Designing a minibinder for a Geothermobacter antitoxin

The target is the antitoxin Xre/MbcA/ParS-like toxin-binding domain-containing protein of Geothermobacter hydrogeniphilus.

Target sequence: MPDCHSALPDIDLHDVESRCRLAKMIMRLFDHWRLPVRDQAVLLGLSPKSGTTIARYRAGRPFADRQDLLGRAGHLLGIHQALRSIFPHNIELAYRWVSQPNKQFGNTAPIEIMKQGYEGLLRIRRHLELEAP

Starting binder: MDEFIADVLAFARRPNLSEGILQFLIDVLEDYLEKEGDDLDDEEIREIRATIERLKERLREKKEERRRQ

Predicted starting complex, target first:
């Protein structure tokens, strides 16, 4: 049974254990963001009906070695890292930001933009990186 | 009062918050009053409303400063 390790600096994402660790990190992030499974799937570029695939990642299955999936995972982590730079001592603010309807985004939550596709993830990441100190 | 909202109120006292963060904090607090206001006592409501007004004034000031540039 391949286990994801807790630290992954400078690790080749073609490596299976690295992709296990990435999946674990993303699933924990989705838990903190309190996302329904359909949204978790959409953020990874899967059908909203891919609950079985999400469950397999939670059980320790590595992310597939696909550039779109790994790129999305990278942007999700980048969004979290930017939020932590903005809210370094207020982790709950960092976790709740994506789901808060916001006048900057037409009174929709940023997660709805992120769910529009790969470019939605990038748009939100860039927005947050401009806010970060 | 919700522990998360207490954290928001505390964070709102920080100086030098961007327009985006100011707007986010206002949105959090206004949403909270709309959804949970009936469960709050008058003192809690007054504190939240006062914080919202201070954040809105700071937001107006930042927008005015930006327009002068």
């Amino acid at each position: 049974m391949p286990d994801c390790h807790s630290a992954l600096p400078d690790i080749d994402l073609h490596d299976v254990e690295s992709r296990c660790r990435l999946a674990k990190m993303i699933m924990r992030l989705f838990d903190h963001w309190r996302l329904p499974v359909r949204d978790q799937a959409v953020l990874l570029g899967l059908s909203p009906k891919s609950g079985t695939t999400i469950a397999r990642y939670r059980a320790g299955r590595p992310f597939a070695d696909r550039q779109d999936l790994l790129g999305r995972a990278g942007h999700l982590l980048g969004i979290h890292q930017a939020l932590r730079s903005i809210f370094p001592h207020n982790i709950e603010l960092a976790y709740r930001w994506v789901s808060q309807p916001n006048k900057q985004f037409g009174n929709t939550a940023p997660i709805e933009i992120m769910k529009q596709g790969y470019e939605g993830l990038l748009r939100i990441r860039r927005h947050l990186e401009l806010e970060a100190p | 009062m919700d522990e998360f909202i207490a954290d928001v109120l505390a964070f709102a006292r920080r100086p030098n918050l961007s327009e985006g963060i100011l707007q986010f904090l206002i949105d959090v607090l206004e949403d909270y009053l709309e959804k949970e206001g009936d469960d709050l006592d008058d003192e809690e409501i007054r504190e939240i409303r006062a914080t919202i007004e201070r954040l809105k004034e700071r937001l107006r000031e930042k927008k005015e400063e930006r327009r002068r540039q």

All complexes described here are models, and the binding outcomes drawn from them are predictions, not measurements.

1. The starting binder is the first template. Its D7 grazes target N90, and its F24, in helix 2, packs against target F87, L93, W97 and Q100. What do D7->S and F24->Y do? Prediction: The mutant is a better predicted binder and becomes the template. Y24 keeps the packing and hydrogen-bonds to the backbone of target L93 and W97, while S7 still only grazes N90. The added hydroxyl probably helps by anchoring the ring.

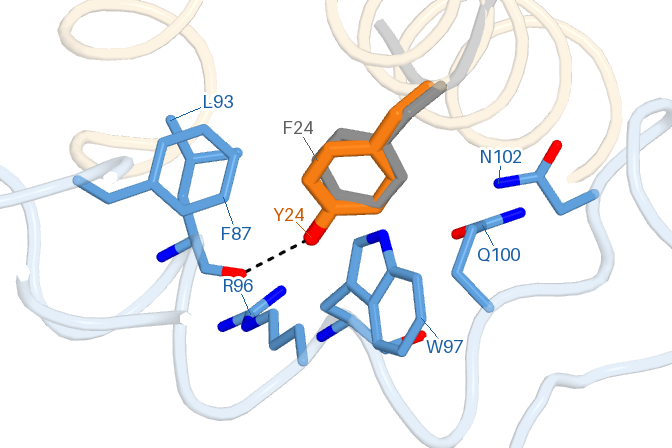
F24->Y beside target F87, L93 and W97, with the old side chain gray, the new one orange and target residues blue. Dashes in these pictures mark polar contacts in a single prediction; a bond that most other predictions lack is treated as absent in the text.

2. Binder loop residue R14 brushes target H89, and G20 in helix 2 brushes target Q104 and E131. How do R14->Q and G20->H fare? Prediction: The pair is predicted to be strongly deleterious. No reliable complex emerges, so contacts cannot show which mutation is responsible.

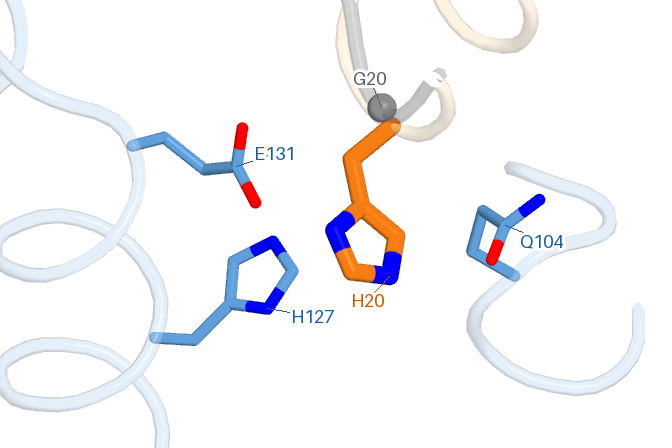
G20->H near target Q104, H127 and E131.

3. Binder V8, in helix 1, rests on target L93, and I21, in helix 2, on target I86 and F87. What follows from V8->L and I21->G? Prediction: This is a much poorer predicted binder, with no dependable placement. Glycine removes a hydrophobic side chain and tends to loosen helices, a plausible cause, though L8 may contribute.

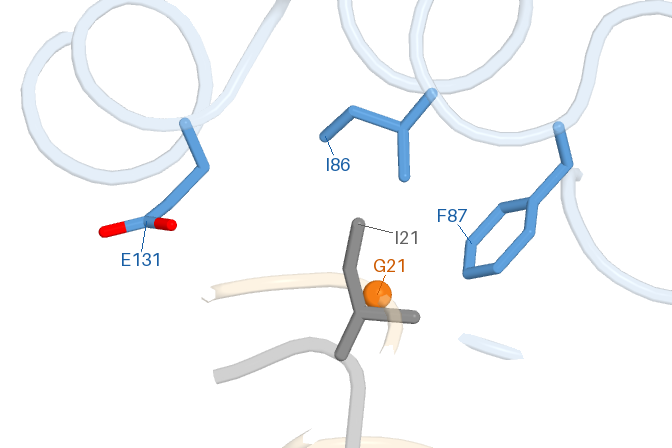
I21->G near target I86 and F87.

4. Binder F11, in helix 1, packs against target F87 and L93, Y24 bonds to the target backbone, and E30 forms a salt bridge with target K103. What about F11->L, Y24->F and E30->H? Prediction: The combination is predicted to be highly deleterious. L11 retains only F87, F24 lacks the hydrogen bonds, and H30 has no steady partner. These losses probably add up.

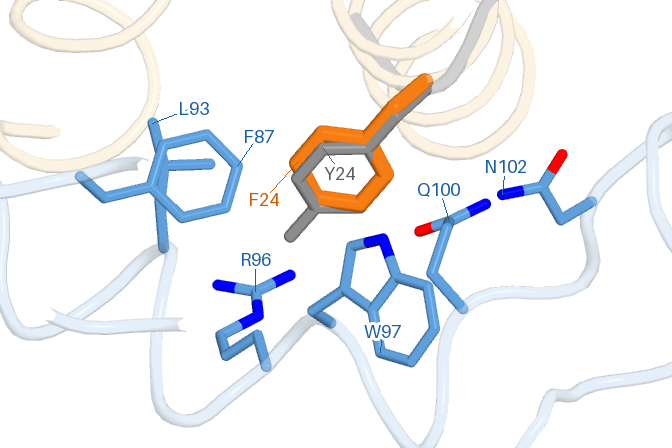
Y24->F among target F87, L93, W97 and Q100.

5. Binder S7, in helix 1, lightly touches target N90. What happens with the reversal S7->D? Prediction: It is predicted to be beneficial, giving a new template. D7 touches N90 just as lightly, and binder L25 loses contact with target L93, so the contacts do not explain the gain. Only Y24 now differs from the start, which credits the first improvement to that tyrosine.

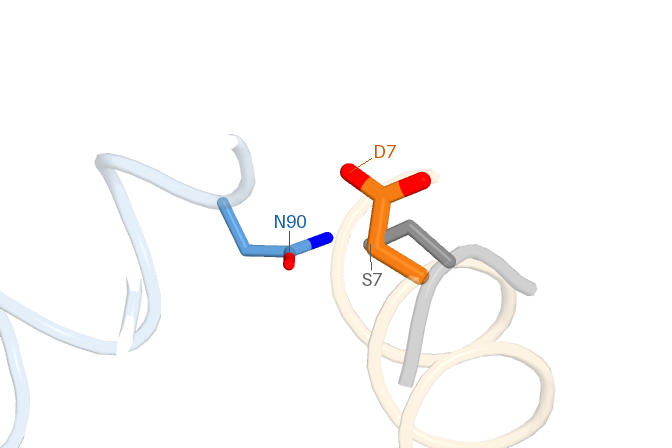
S7->D beside target N90.

6. Binder F11 lies against target F87, N90 and L93, G20 skims target Q104 and E131, and D31 skims target Q100. How does the template take F11->M, G20->K and D31->T? Prediction: The result is a far poorer predicted binder. Its position on the target is uncertain, and the three effects cannot be separated.

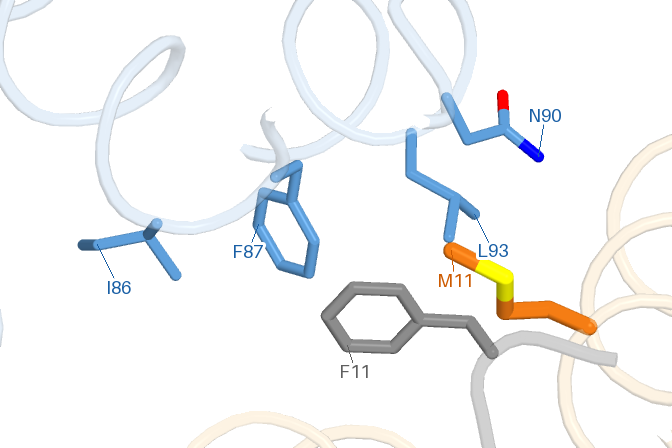
F11->M near target I86, F87, N90 and L93.

7. Binder I21 packs against target I86 and F87. What does I21->A do alone? Prediction: It is predicted to be strongly deleterious. A21 reaches F87 but not I86, and gains elsewhere, including a salt bridge from binder E30 to target K103, do not compensate. As the glycine mutant also suggests, this hydrophobic patch seems to need a sizeable side chain.

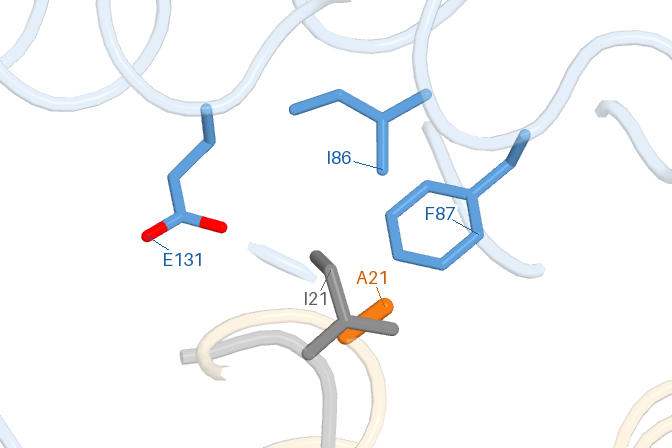
I21->A near target I86 and F87.

8. Binder F4, in helix 1, packs against target E92, L93 and R96, while D7 grazes target N90 and G20 grazes target Q104 and E131. What comes of F4->Y, D7->S and G20->Y? Prediction: This mutant is a much better predicted binder and becomes the template. Y4 keeps the same partners, and S7 now hydrogen-bonds to N90. Y20 packs against target Q104, H127 and E131 and hydrogen-bonds to W97 and H127. Binder S18 loses its bond to E131, and Y24 its bond to L93. Filling the space beside glycine with a polar-tipped ring plausibly matters most, but no mutation is isolated.

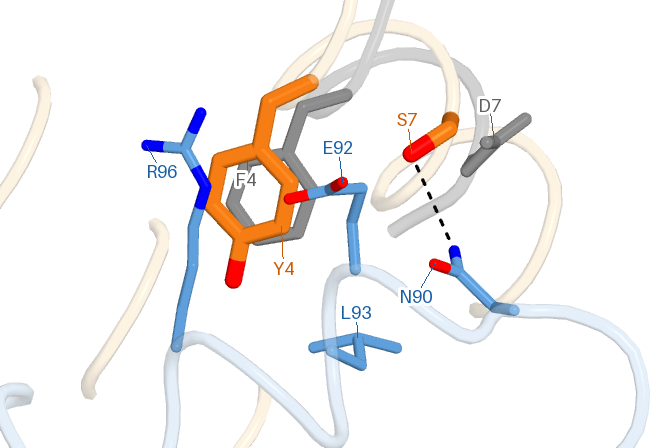
F4->Y and D7->S beside target N90, E92, L93 and R96.

9. In helix 2, binder L25 touches target L93, while D27 packs against target N102 and K103 and bonds to the K103 backbone. What is the effect of L25->F and D27->Y? Prediction: Together they are predicted to be very deleterious. F25 shifts to target F87, and Y27 spreads along the target loop without the hydrogen bond. Binder V8 and D31 also lose their contacts, suggesting that the larger rings disturb the fit.

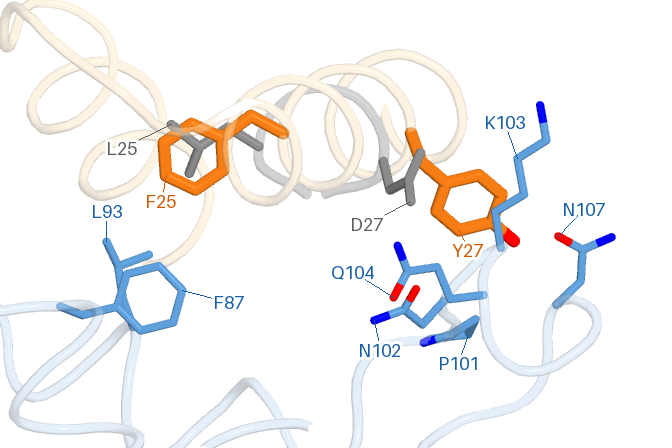
D27->Y and L25->F near target F87, L93, N102 and K103.

10. Binder A6 has no steady partner, R14 brushes target P88 and H89, and Q23 brushes target K103. What do A6->R, R14->A and Q23->G bring? Prediction: They make a far poorer predicted binder. It docks differently, with A14 against target L13, G23 near target Q81 and R6 unpartnered. Losing R14 or putting glycine into helix 2 might unsettle the original arrangement.

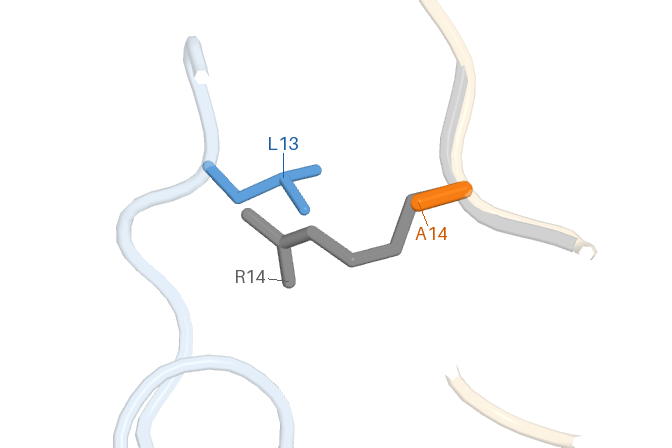
R14->A near target L13, with the template laid onto the mutant's pose.

11. Binder A10 makes no lasting target contact, whereas F11 packs against target F87, P88, N90 and L93. How do A10->E and F11->S perform? Prediction: The pair is predicted to be roughly neutral, and the template stays. E10 is unpartnered, but S11 hydrogen-bonds to N90, binder R14 bonds to target H89, and binder I21 regains F87. These contacts may offset the missing ring, which is evidently dispensable here.

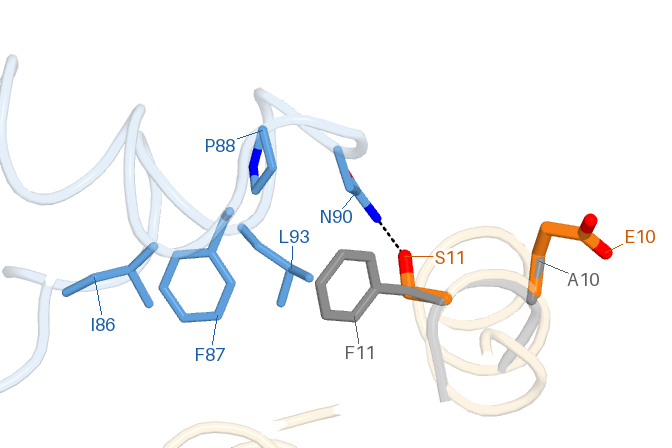
F11->S and A10->E near target F87, P88, N90 and L93.

12. Neither binder L9 in helix 1 nor K62 in helix 3 steadily touches the target. What about L9->V and K62->A? Prediction: The mutations are predicted to be about neutral and are not kept. Both new residues also stay off the interface, which probably explains the tolerance.

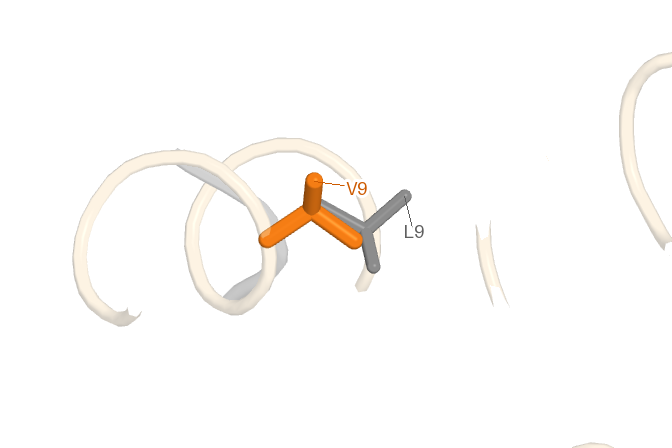
L9->V, with no target residue close enough to draw.

13. Binder Y4 packs against target E92, L93 and R96, D27 holds target N102 and K103, and E30 grazes K103. What results from Y4->F, D27->E and E30->K? Prediction: This is a much poorer predicted binder. F4 keeps its partners, and K30 has none. E27 forms a salt bridge with K103 but loses the backbone bond, and both it and binder Y24 lose N102. The longer acid may fit this loop badly, and K30 may repel K103.

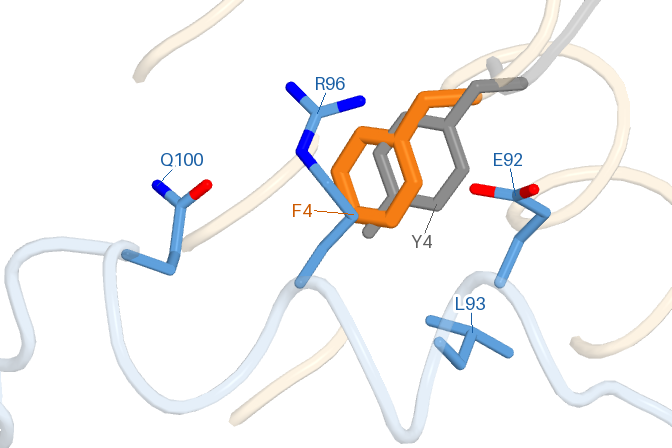
Y4->F beside target E92, L93 and R96.

14. Binder loop residue L17 has no steady partner, and D27 sits against target N102 and K103. How do L17->Y and D27->Q fare? Prediction: They are predicted to be strongly deleterious. Y17 finds no partner, Q27 bonds to target N107 and the backbone of P101 and K103, and binder Y24 loses N102. Extra hydrogen bonds do not ensure improvement: losing the short acid near K103 may cost more, or Y17 may disturb its own loop.

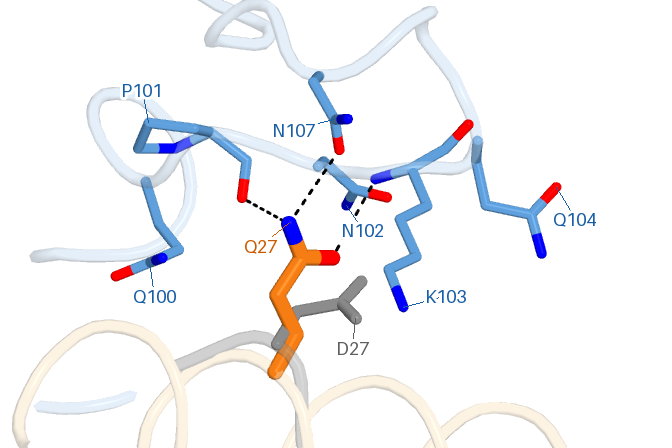
D27->Q beside target P101, N102, K103 and N107.

15. Binder R14 skims target P88 and H89, while Y20 bonds to target W97 and H127 and packs against Q104, H127 and E131. What do R14->K and Y20->N do? Prediction: The mutant is a far poorer predicted binder. K14 has no steady contact, and N20 bonds to Q104 and E131 but misses W97 and H127. The shorter reach is a likely cause, though R14 changes too.

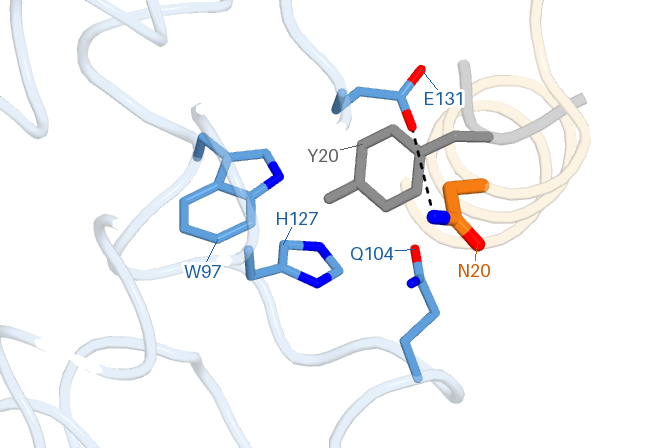
Y20->N among target W97, Q104, H127 and E131.

16. Binder A6 and L17 lack steady partners, and D27 contacts target N102 and K103. What happens when A6->R joins L17->Y and D27->Q? Prediction: The trio is predicted to be deleterious, though less so than the pair in mutant 14. Q27 makes the same bonds as there, and binder Y24 again loses N102. R6 has no steady target contact, leaving the milder outcome unexplained.

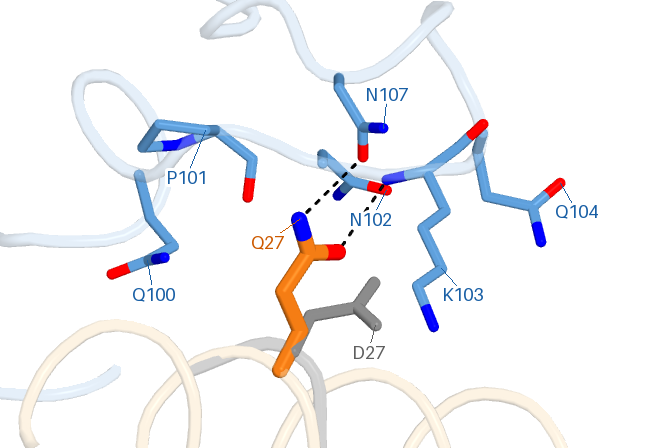
D27->Q near target P101, N102, K103 and N107.

The best design is mutant 8, carrying F4->Y, D7->S, G20->Y and F24->Y. It is a far better predicted binder than the start, with a confidently modelled interface.

Final binder: MDEYIASVLAFARRPNLSEYILQYLIDVLEDYLEKEGDDLDDEEIREIRATIERLKERLREKKEERRRQ

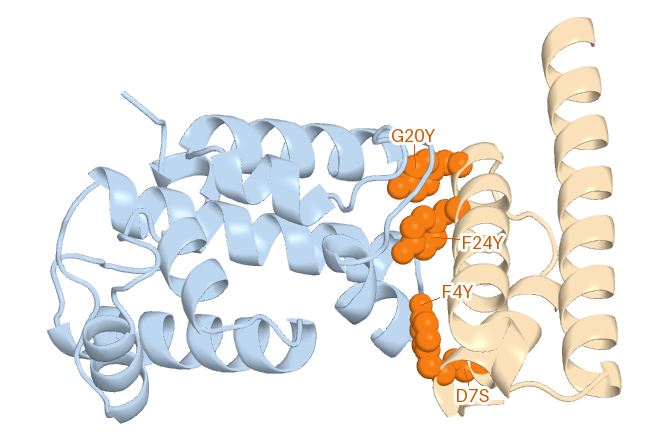
The final complex, with the target pale blue, the binder pale orange and side chains that differ from the start as orange spheres.

The predictions favor a binder that covers the hydrophobic patch of target I86, F87 and L93 and hydrogen-bonds around its rim. The firmest evidence supports a large nonpolar residue at binder position 21 and tyrosine at 24, against target F87, W97 and Q100. From combined mutations, they also favor tyrosine at 20, reaching target W97 and H127, and the short, acidic D27 beside target K103. Binder Y4, V8 and L25 cover L93, while V28 and D31 meet target Q100. Near target N90, position 7 takes serine or aspartate depending on context, and position 11 can trade its ring for serine, at least alongside E10. The predictions argue against shrinking I21 and, less cleanly, against lengthening D27 or replacing Y20 or R14.